Designing a nanobody against a phage head-tail adapter protein

The target is a head-tail adapter protein, or possibly one domain of it, from a family that helps join a phage's head to its tail.

Target sequence: MMWRDVISLIPTLEGRDSYGDETETDGDPREVFANKKSVRQSEFYQALAAGLKPEIVFEVREQEYQDEKKARYGETDYHIIRTFSRNGEILELVCSRYPMEG

Starting nanobody: QVQLVESGGGSVQAGGSLRLSCAASGSFSSMGSAGWYRQAPGKQRELVAAILSTGAADYADFVKGRFTISRDNAKNTVYLQMNSLKPEDTAVYYCKADIRYPGGGFKTAIYWGQGTQVTVSS

Here is the predicted structure of the unmutated complex.
């Protein structure tokens, strides 16, 4: 298999603000090989029905994924809104510039 | 400003070898992923090889074990060792690198070199 792209998986670090409340911040990006794919039409409409706005899909080796919530491709940061495993080796990261919180 | 400076291109007979270098200079924290691309006249630029900051590498299928990408992080330099060269390898070779800057927010930027000509004669 040939990997045509590189993305960075951005881990979430838990910490505390000046008031002692728990916070989440972005940790150091970790580069992985990937393949960029378009969002499939059926997946797009299913995601829209669930209130999600998928824009792009990245295939990565499943063993490289450590449950990160964000990915960087080029100079753009994306939220990873869904993951989908293919055959136990390839994981699809469905991504959107818009978070799905609240 | 950051510049990627390529070197090592030139003319060689088929079956020969060349080693390309790409050194990053300027003010930055570190070099992230990097890669070599090539463009022959009238063709689209295509990925030849890519390397992560960890040293993990991947290659286009047409390389077939003939080329090796490597890096020296202390020198902020990426190399492409090209062996068993064929006339089909004739192209301008470009270095691309993801550059990480100091300061908050994990800022990065993508830079390209100016290209170095590789010509392989039969």
């Amino acid at each position: 298999m040939m990997w045509r792209d590189v993305i960075s998986l951005i881990p979430t670090l838990e910490g505390r603000d000046s008031y002692g409340d728990e916070t989440e911040t972005d940790g150091d990006p970790r580069e992985v090989f990937a393949n960029k794919k378009s969002v499939r039409q059926s997946e797009f409409y299913q995601a829209l029905a669930a209130g999600l706005k998928p824009e792009i899909v990245f295939e990565v080796r499943e063993q490289e994924y450590q449950d990160e919530k964000k990915a960087r491709y080029g100079e753009t940061d994306y939220h990873i809104i869904r993951t989908f495993s293919r055959n136990g080796e390839i994981l699809e990261l469905v991504c959107s510039r818009y978070p799905m919180e609240g | 400003q950051v510049q990627l400076v390529e070197s090592g291109g030139g003319s060689v007979q088929a079956g020969g070898s060349l080693r390309l270098s790409c050194a990053a200079s300027g003010s930055f924290s570190s070099m992230g992923s990097a890669g070599w691309y090539r463009q022959a006249p009238g063709k689209q630029r295509e990925l030849v090889a890519a390397i992560l900051s960890t040293g993990a590498a991947d290659y286009a299928d047409f390389v077939k074990g003939r080329f090796t990408i490597s890096r020296d992080n202390a020198k902020n330099t990426v190399y492409l060792q090209m062996n068993s060269l064929k006339p089909e390898d004739t192209a301008v070779y470009y270095c691309k690198a993801d550059i990480r800057y100091p300061g908050g927010g994990f800022k990065t930027a993508i830079y390209w070199g100016q290209g170095t000509q590789v010509t392989v004669s039969s």

The site spans a strand surface, including target Val6, Glu31, Val32, Phe33 and Arg72, together with the N-terminus and the loop holding Gly74 and Glu75. Numbering is sequential along each chain, with no antibody scheme. Structures and binding effects are all computed, not measured. Every edit is in the binder, and each design is built on and compared with the reference, the best design so far.

1. The first design combines A50P, L52Q, Y59S and F106L. In CDR2, Ala50 grazes target Phe33, Leu52 lies against Val6, Glu31, Val32 and Phe33, and Tyr59 brushes Met2. In CDR3, Phe106 covers target Gly27 to Pro29 and makes a backbone hydrogen bond to Arg72. The design comes out far behind in the prediction, with no reliable placement. A polar glutamine may suit the largely hydrophobic patch poorly, but any of the edits could be responsible.

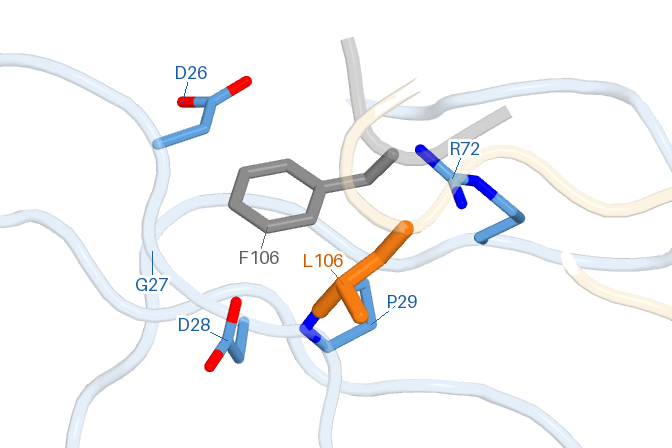
F106L, overlaid on the reference pose near target Asp26 to Pro29 and Arg72, with the old side chain gray, the new one orange and target residues blue. Only one of the repeated predictions is pictured each time, with dashes for its possible hydrogen bonds; the text goes by what most predictions agree on, which may be fewer bonds.

2. Next come G32A in CDR1 and G105E, T108E and I110H in CDR3. Gly32 lightly touches target Glu31, Gly105 grazes Arg72, Thr108 skims Arg72 and Glu75, and Ile110 rests on Gly74. The set is predicted to destabilize the complex severely, and no trustworthy pose emerges. Lost glycine flexibility or added negative charge near Glu75 could contribute.

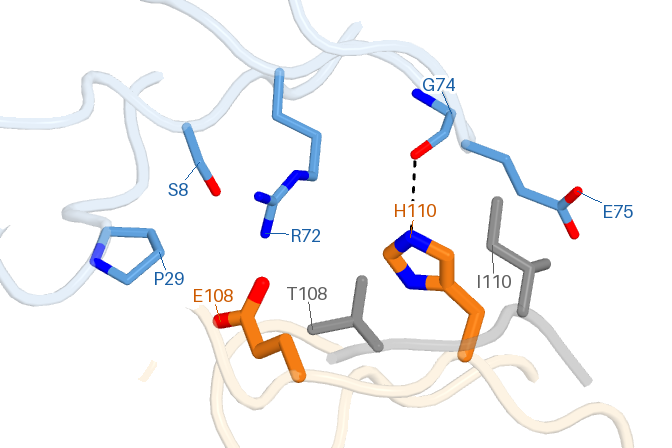
T108E and I110H, with target Arg72, Gly74 and Glu75.

3. A50Y enlarges a CDR2 residue that only just reaches target Phe33. This is expected to be a much weaker binder, and it cannot be docked with confidence. There is probably too little room for an aromatic ring.

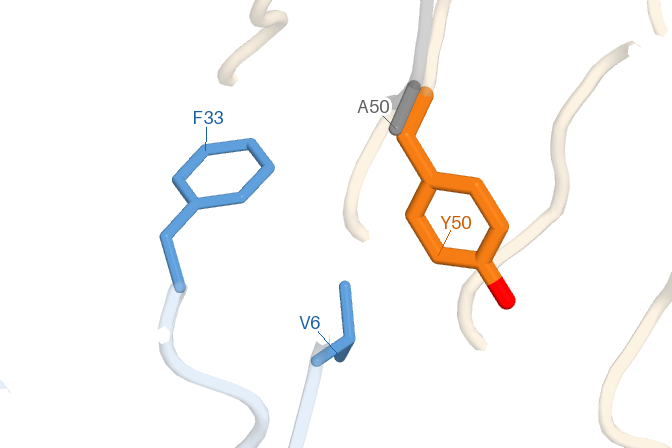
A50Y beside target Val6 and Phe33.

4. T108S removes a methyl group from a CDR3 residue in glancing contact with target Arg72 and Glu75. The design comes out ahead in the prediction and becomes the reference. Ser108 still brushes Arg72 but no longer Glu75, a small difference that does not explain the gain.

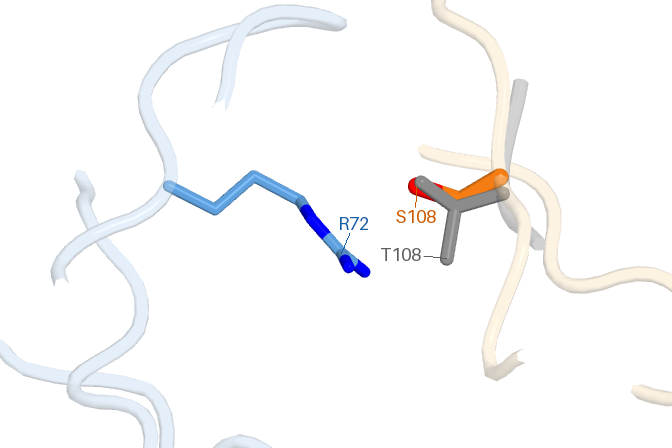
T108S beside target Arg72.

5. S33P replaces a CDR1 serine whose backbone hydrogen-bonds to target Glu31. The edit is predicted to stabilize the complex and is carried forward. The hydrogen bond disappears, but the proline ring sits against Val6 and Glu31. Elsewhere, binder Leu47 gains contact with target Met2, Phe106 shifts from Gly27 and Asp28 onto Arg72, and Asp98 is no longer close to the like charge of Glu31. Nonpolar contact and a stiffer loop plausibly outweigh the lost bond.

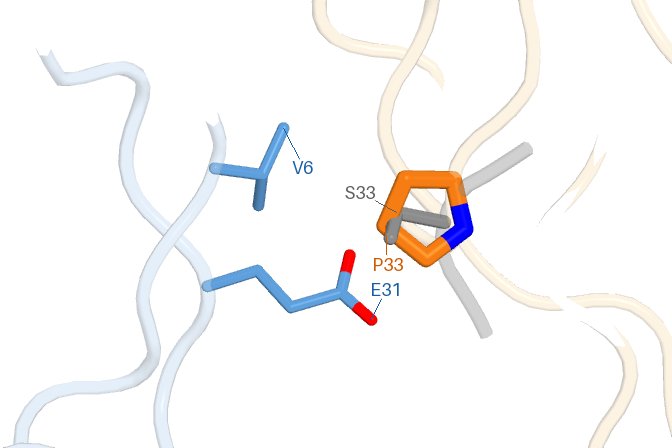
S33P with target Val6 and Glu31.

6. D98Q neutralizes a CDR3 aspartate that now has no persistent target contact. The prediction puts it behind the reference. Gln98 grazes target Val6, binder Phe106 moves from Arg72 to Pro29, and Lys107 meets Arg72 instead. Binder Asp58 also loses its hydrogen bond to the backbone of target Trp3. The cost may lie in these indirect shifts.

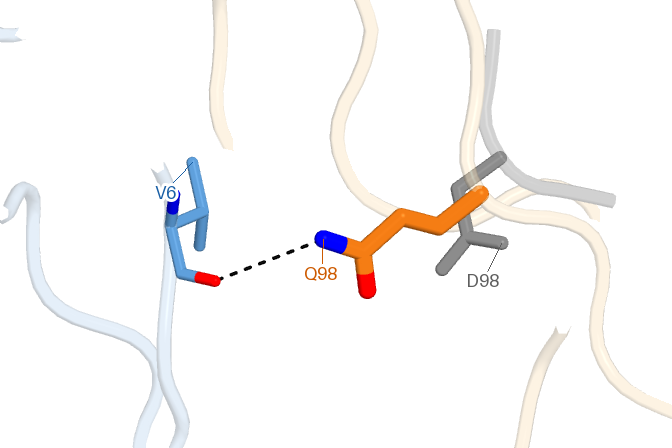
D98Q near target Val6.

7. S53T adds a methyl group to a CDR2 serine that hydrogen-bonds to target Glu31 through both backbone and side chain. Predicted binding is essentially unchanged, so the reference keeps serine. Threonine preserves both bonds and also leans on Glu31, suggesting that the hydroxyl matters more than the extra contact.

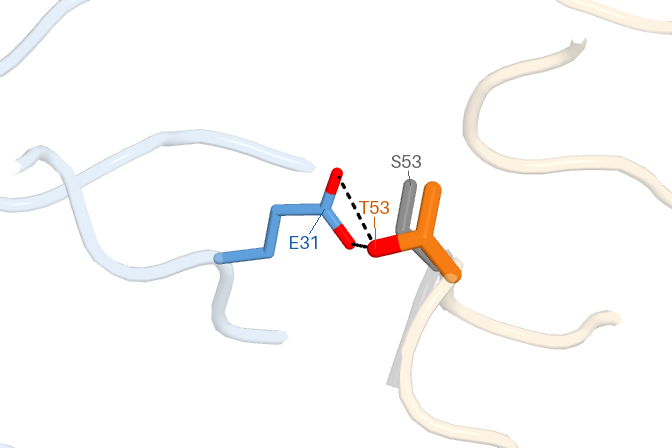
S53T with target Glu31.

8. L52I swaps in an isomer of the leucine that lies against target Val6, Glu31 and Phe33. The design falls far behind in the prediction and has no dependable pose. Since size and hydrophobicity hardly change, shape is the likely issue: isoleucine branches closer to the backbone and may not fit the same space.

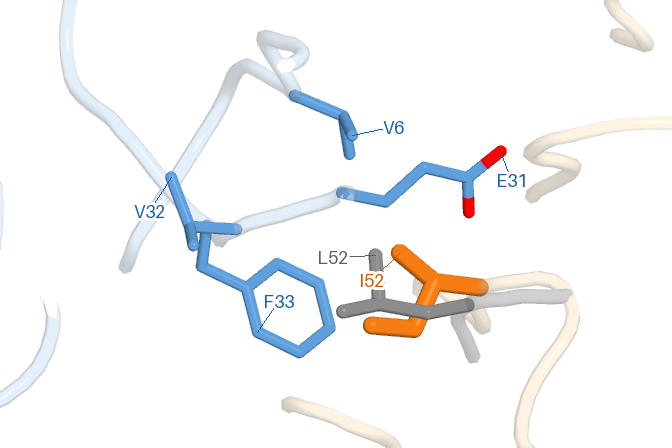
L52I among target Val6, Glu31, Val32 and Phe33.

9. This design combines L52F, T54S, A57I and F106L. Leu52 occupies the same patch, its CDR2 neighbors Thr54 and Ala57 graze target Glu31 and Phe33 respectively, and Phe106 rests against Arg72, Glu75 and Asp77. A much weaker binder is expected, without a credible binding mode. The result fits a need for leucine's shape at position 52, though the other edits prevent a firm assignment.

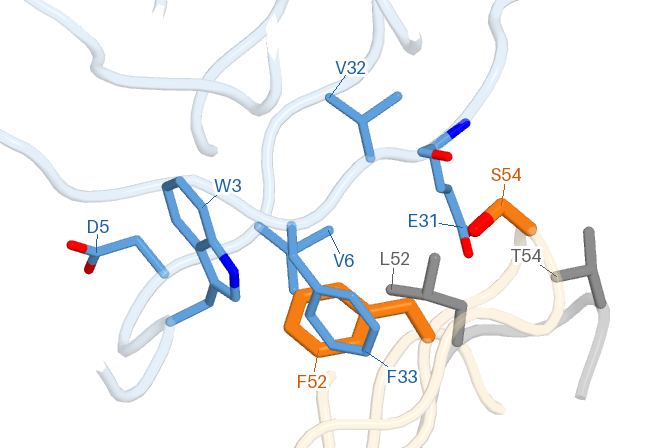
L52F and T54S, overlaid on the reference pose near target Val6, Glu31, Val32 and Phe33.

10. D98Q, F106Y, K107R and I110D all fall in CDR3. Phe106 contacts target Arg72, Glu75 and Asp77, Lys107 skims Glu75, and neither Asp98 nor Ile110 has a lasting contact. Together they are predicted to stabilize the complex, and all four enter the reference. Tyr106 lies against Arg72 and Asp77 and adds a hydrogen bond to Asp77. Arg107 still only brushes Glu75, while Gln98 and Asp110 make no stable contact. The tyrosine hydroxyl is an attractive explanation, but it is not tested alone. Note that D98Q, unfavorable by itself in design 6, is carried along.

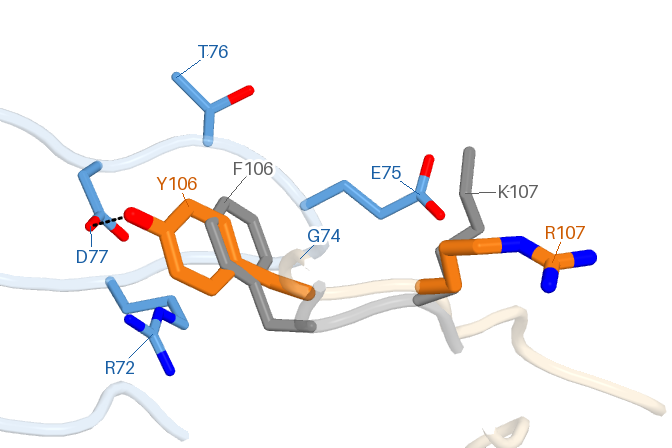
F106Y and K107R, with target Arg72, Glu75 and Asp77.

11. P33K puts a long, positive side chain where proline meets target Val6 and Glu31. It is predicted to destabilize the complex greatly, leaving the binder's position uncertain. Although lysine could in principle pair with Glu31, this spot seems to prefer a compact residue.

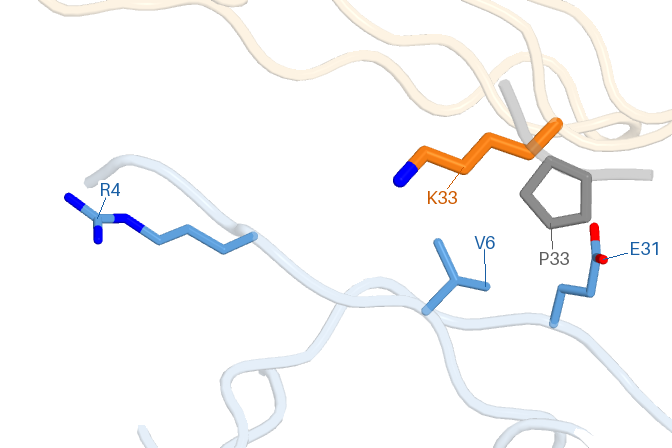
P33K near target Arg4, Val6 and Glu31.

12. S53N, D58N, R100W and R107M change four polar residues. Ser53 hydrogen-bonds to target Glu31, and Asp58 bonds to the Trp3 backbone while touching Phe33. Arg100 forms a salt bridge with Glu31, and Arg107 grazes Glu75. The design comes out far behind in the prediction, with no convincing pose. Tryptophan cannot form the salt bridge and the asparagines may disturb hydrogen bonds, but these effects cannot be separated.

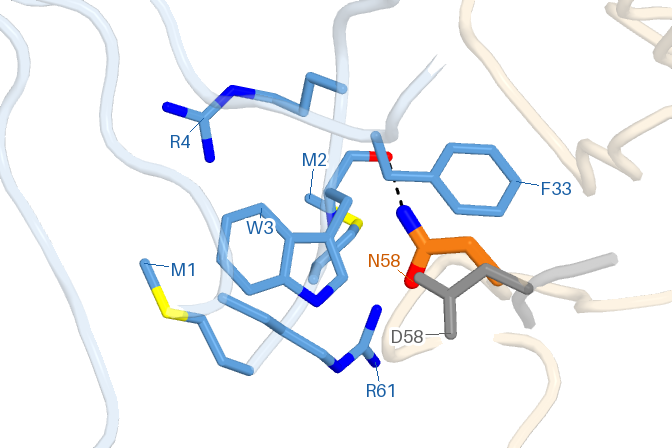
D58N near target Met1 to Arg4, Phe33 and Arg61.

13. G104P stiffens CDR3 at a glycine with no regular target contact. The prediction is about level, and the reference stands. Proline also stays clear of the target, and the loop apparently accommodates it.

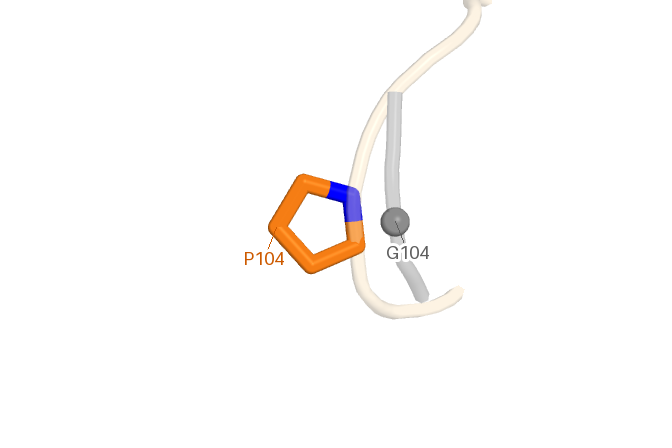
G104P, with no target residue near enough to show.

14. S53R replaces the serine that hydrogen-bonds to target Glu31 with arginine. The result is expected to be a far weaker binder. The backbone bond survives, but the side-chain bond is lost and no salt bridge appears. Read alongside design 7, this suggests that a short hydroxyl side chain reaches Glu31 well, whereas arginine is too long.

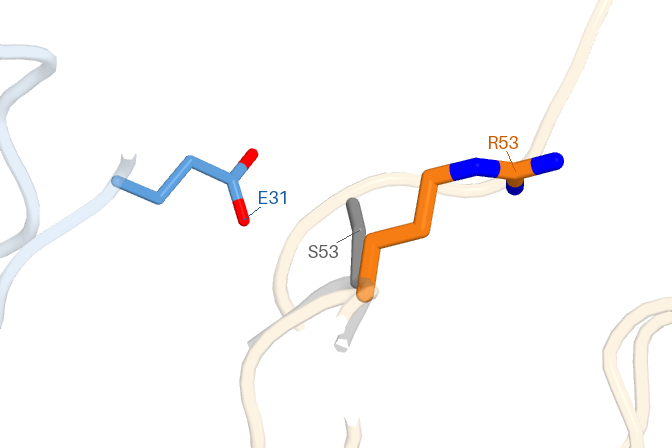
S53R with target Glu31.

15. Here the edits are P33E, L52K, A57L and S108K. Pro33 contacts target Val6 and Glu31, Leu52 covers those residues plus Val32 and Phe33, Ala57 brushes Phe33, and the Ser108 backbone hydrogen-bonds to Glu75. The combination is predicted to destabilize the complex sharply and yields no reliable arrangement. Placing charges against the hydrophobic patch is a plausible cause, although no edit is isolated.

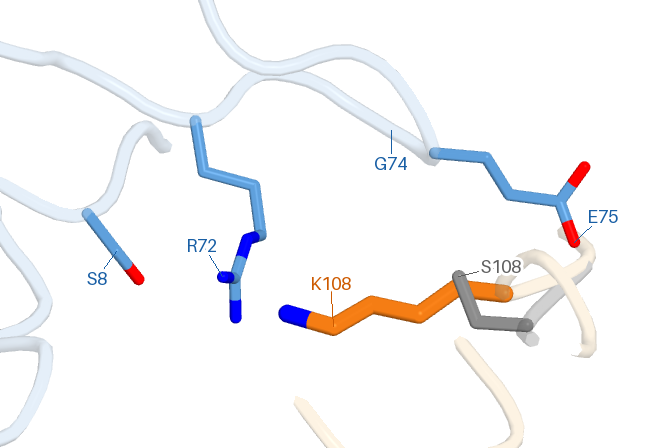
S108K, overlaid on the reference pose near target Arg72, Gly74 and Glu75.

16. T54N alters a CDR2 threonine in slight contact with target Glu31. Predicted binding hardly moves, and the edit is not kept. Asn54 has no consistent contact, so the original one probably contributes little.

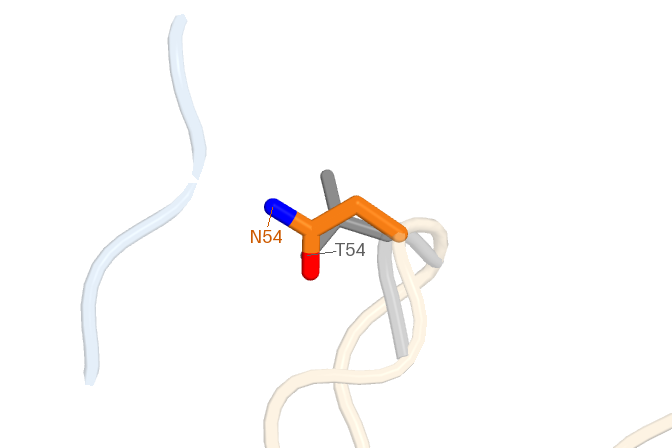
T54N, with no target residue within drawing range.

The best design overall is design 10, which carries S33P, D98Q, F106Y, K107R, T108S and I110D. It comes out far ahead of the starting nanobody in the prediction, although confidence in its modelled interface is only moderate.

Final nanobody: QVQLVESGGGSVQAGGSLRLSCAASGSFSSMGPAGWYRQAPGKQRELVAAILSTGAADYADFVKGRFTISRDNAKNTVYLQMNSLKPEDTAVYYCKAQIRYPGGGYRSADYWGQGTQVTVSS

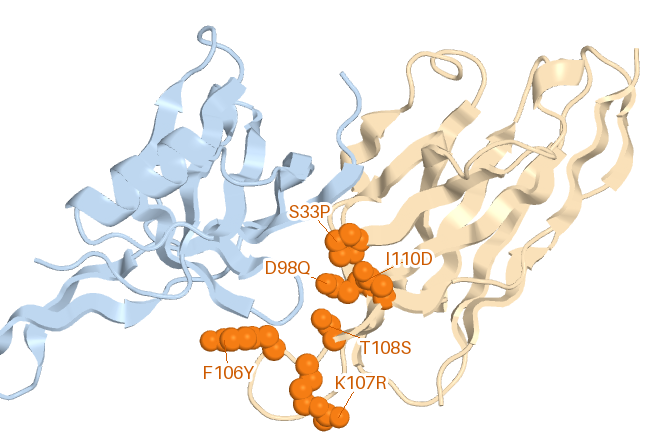
The final complex, with the target pale blue, the binder pale orange and side chains that differ from the start as orange spheres.

What does this target want? The predictions favor close-fitting nonpolar residues over target Val6, Val32 and Phe33: leucine at binder position 52 and proline at 33, with alanine retained at 50. Target Glu31 is well served by serine or threonine at binder 53, and it also pairs with binder Arg100. On one flank, binder Leu47 contacts target Met2 and Arg4, and Asp58 bonds to the Trp3 backbone. On the other, binder Tyr106 offers a ring to target Arg72 and a hydroxyl to Asp77, while the backbone of a small Ser108 bonds to Glu75. The roles of binder positions 47, 58, 100 and 106 rest on modelled contacts and have no single-edit test.

The predictions disfavor a bulky ring at binder position 50, even a conservative isoleucine at 52, and long positive side chains at 33 or 53, despite the nearby glutamate. Positions 54 and 104 accept the edits tried singly there, but with no predicted gain.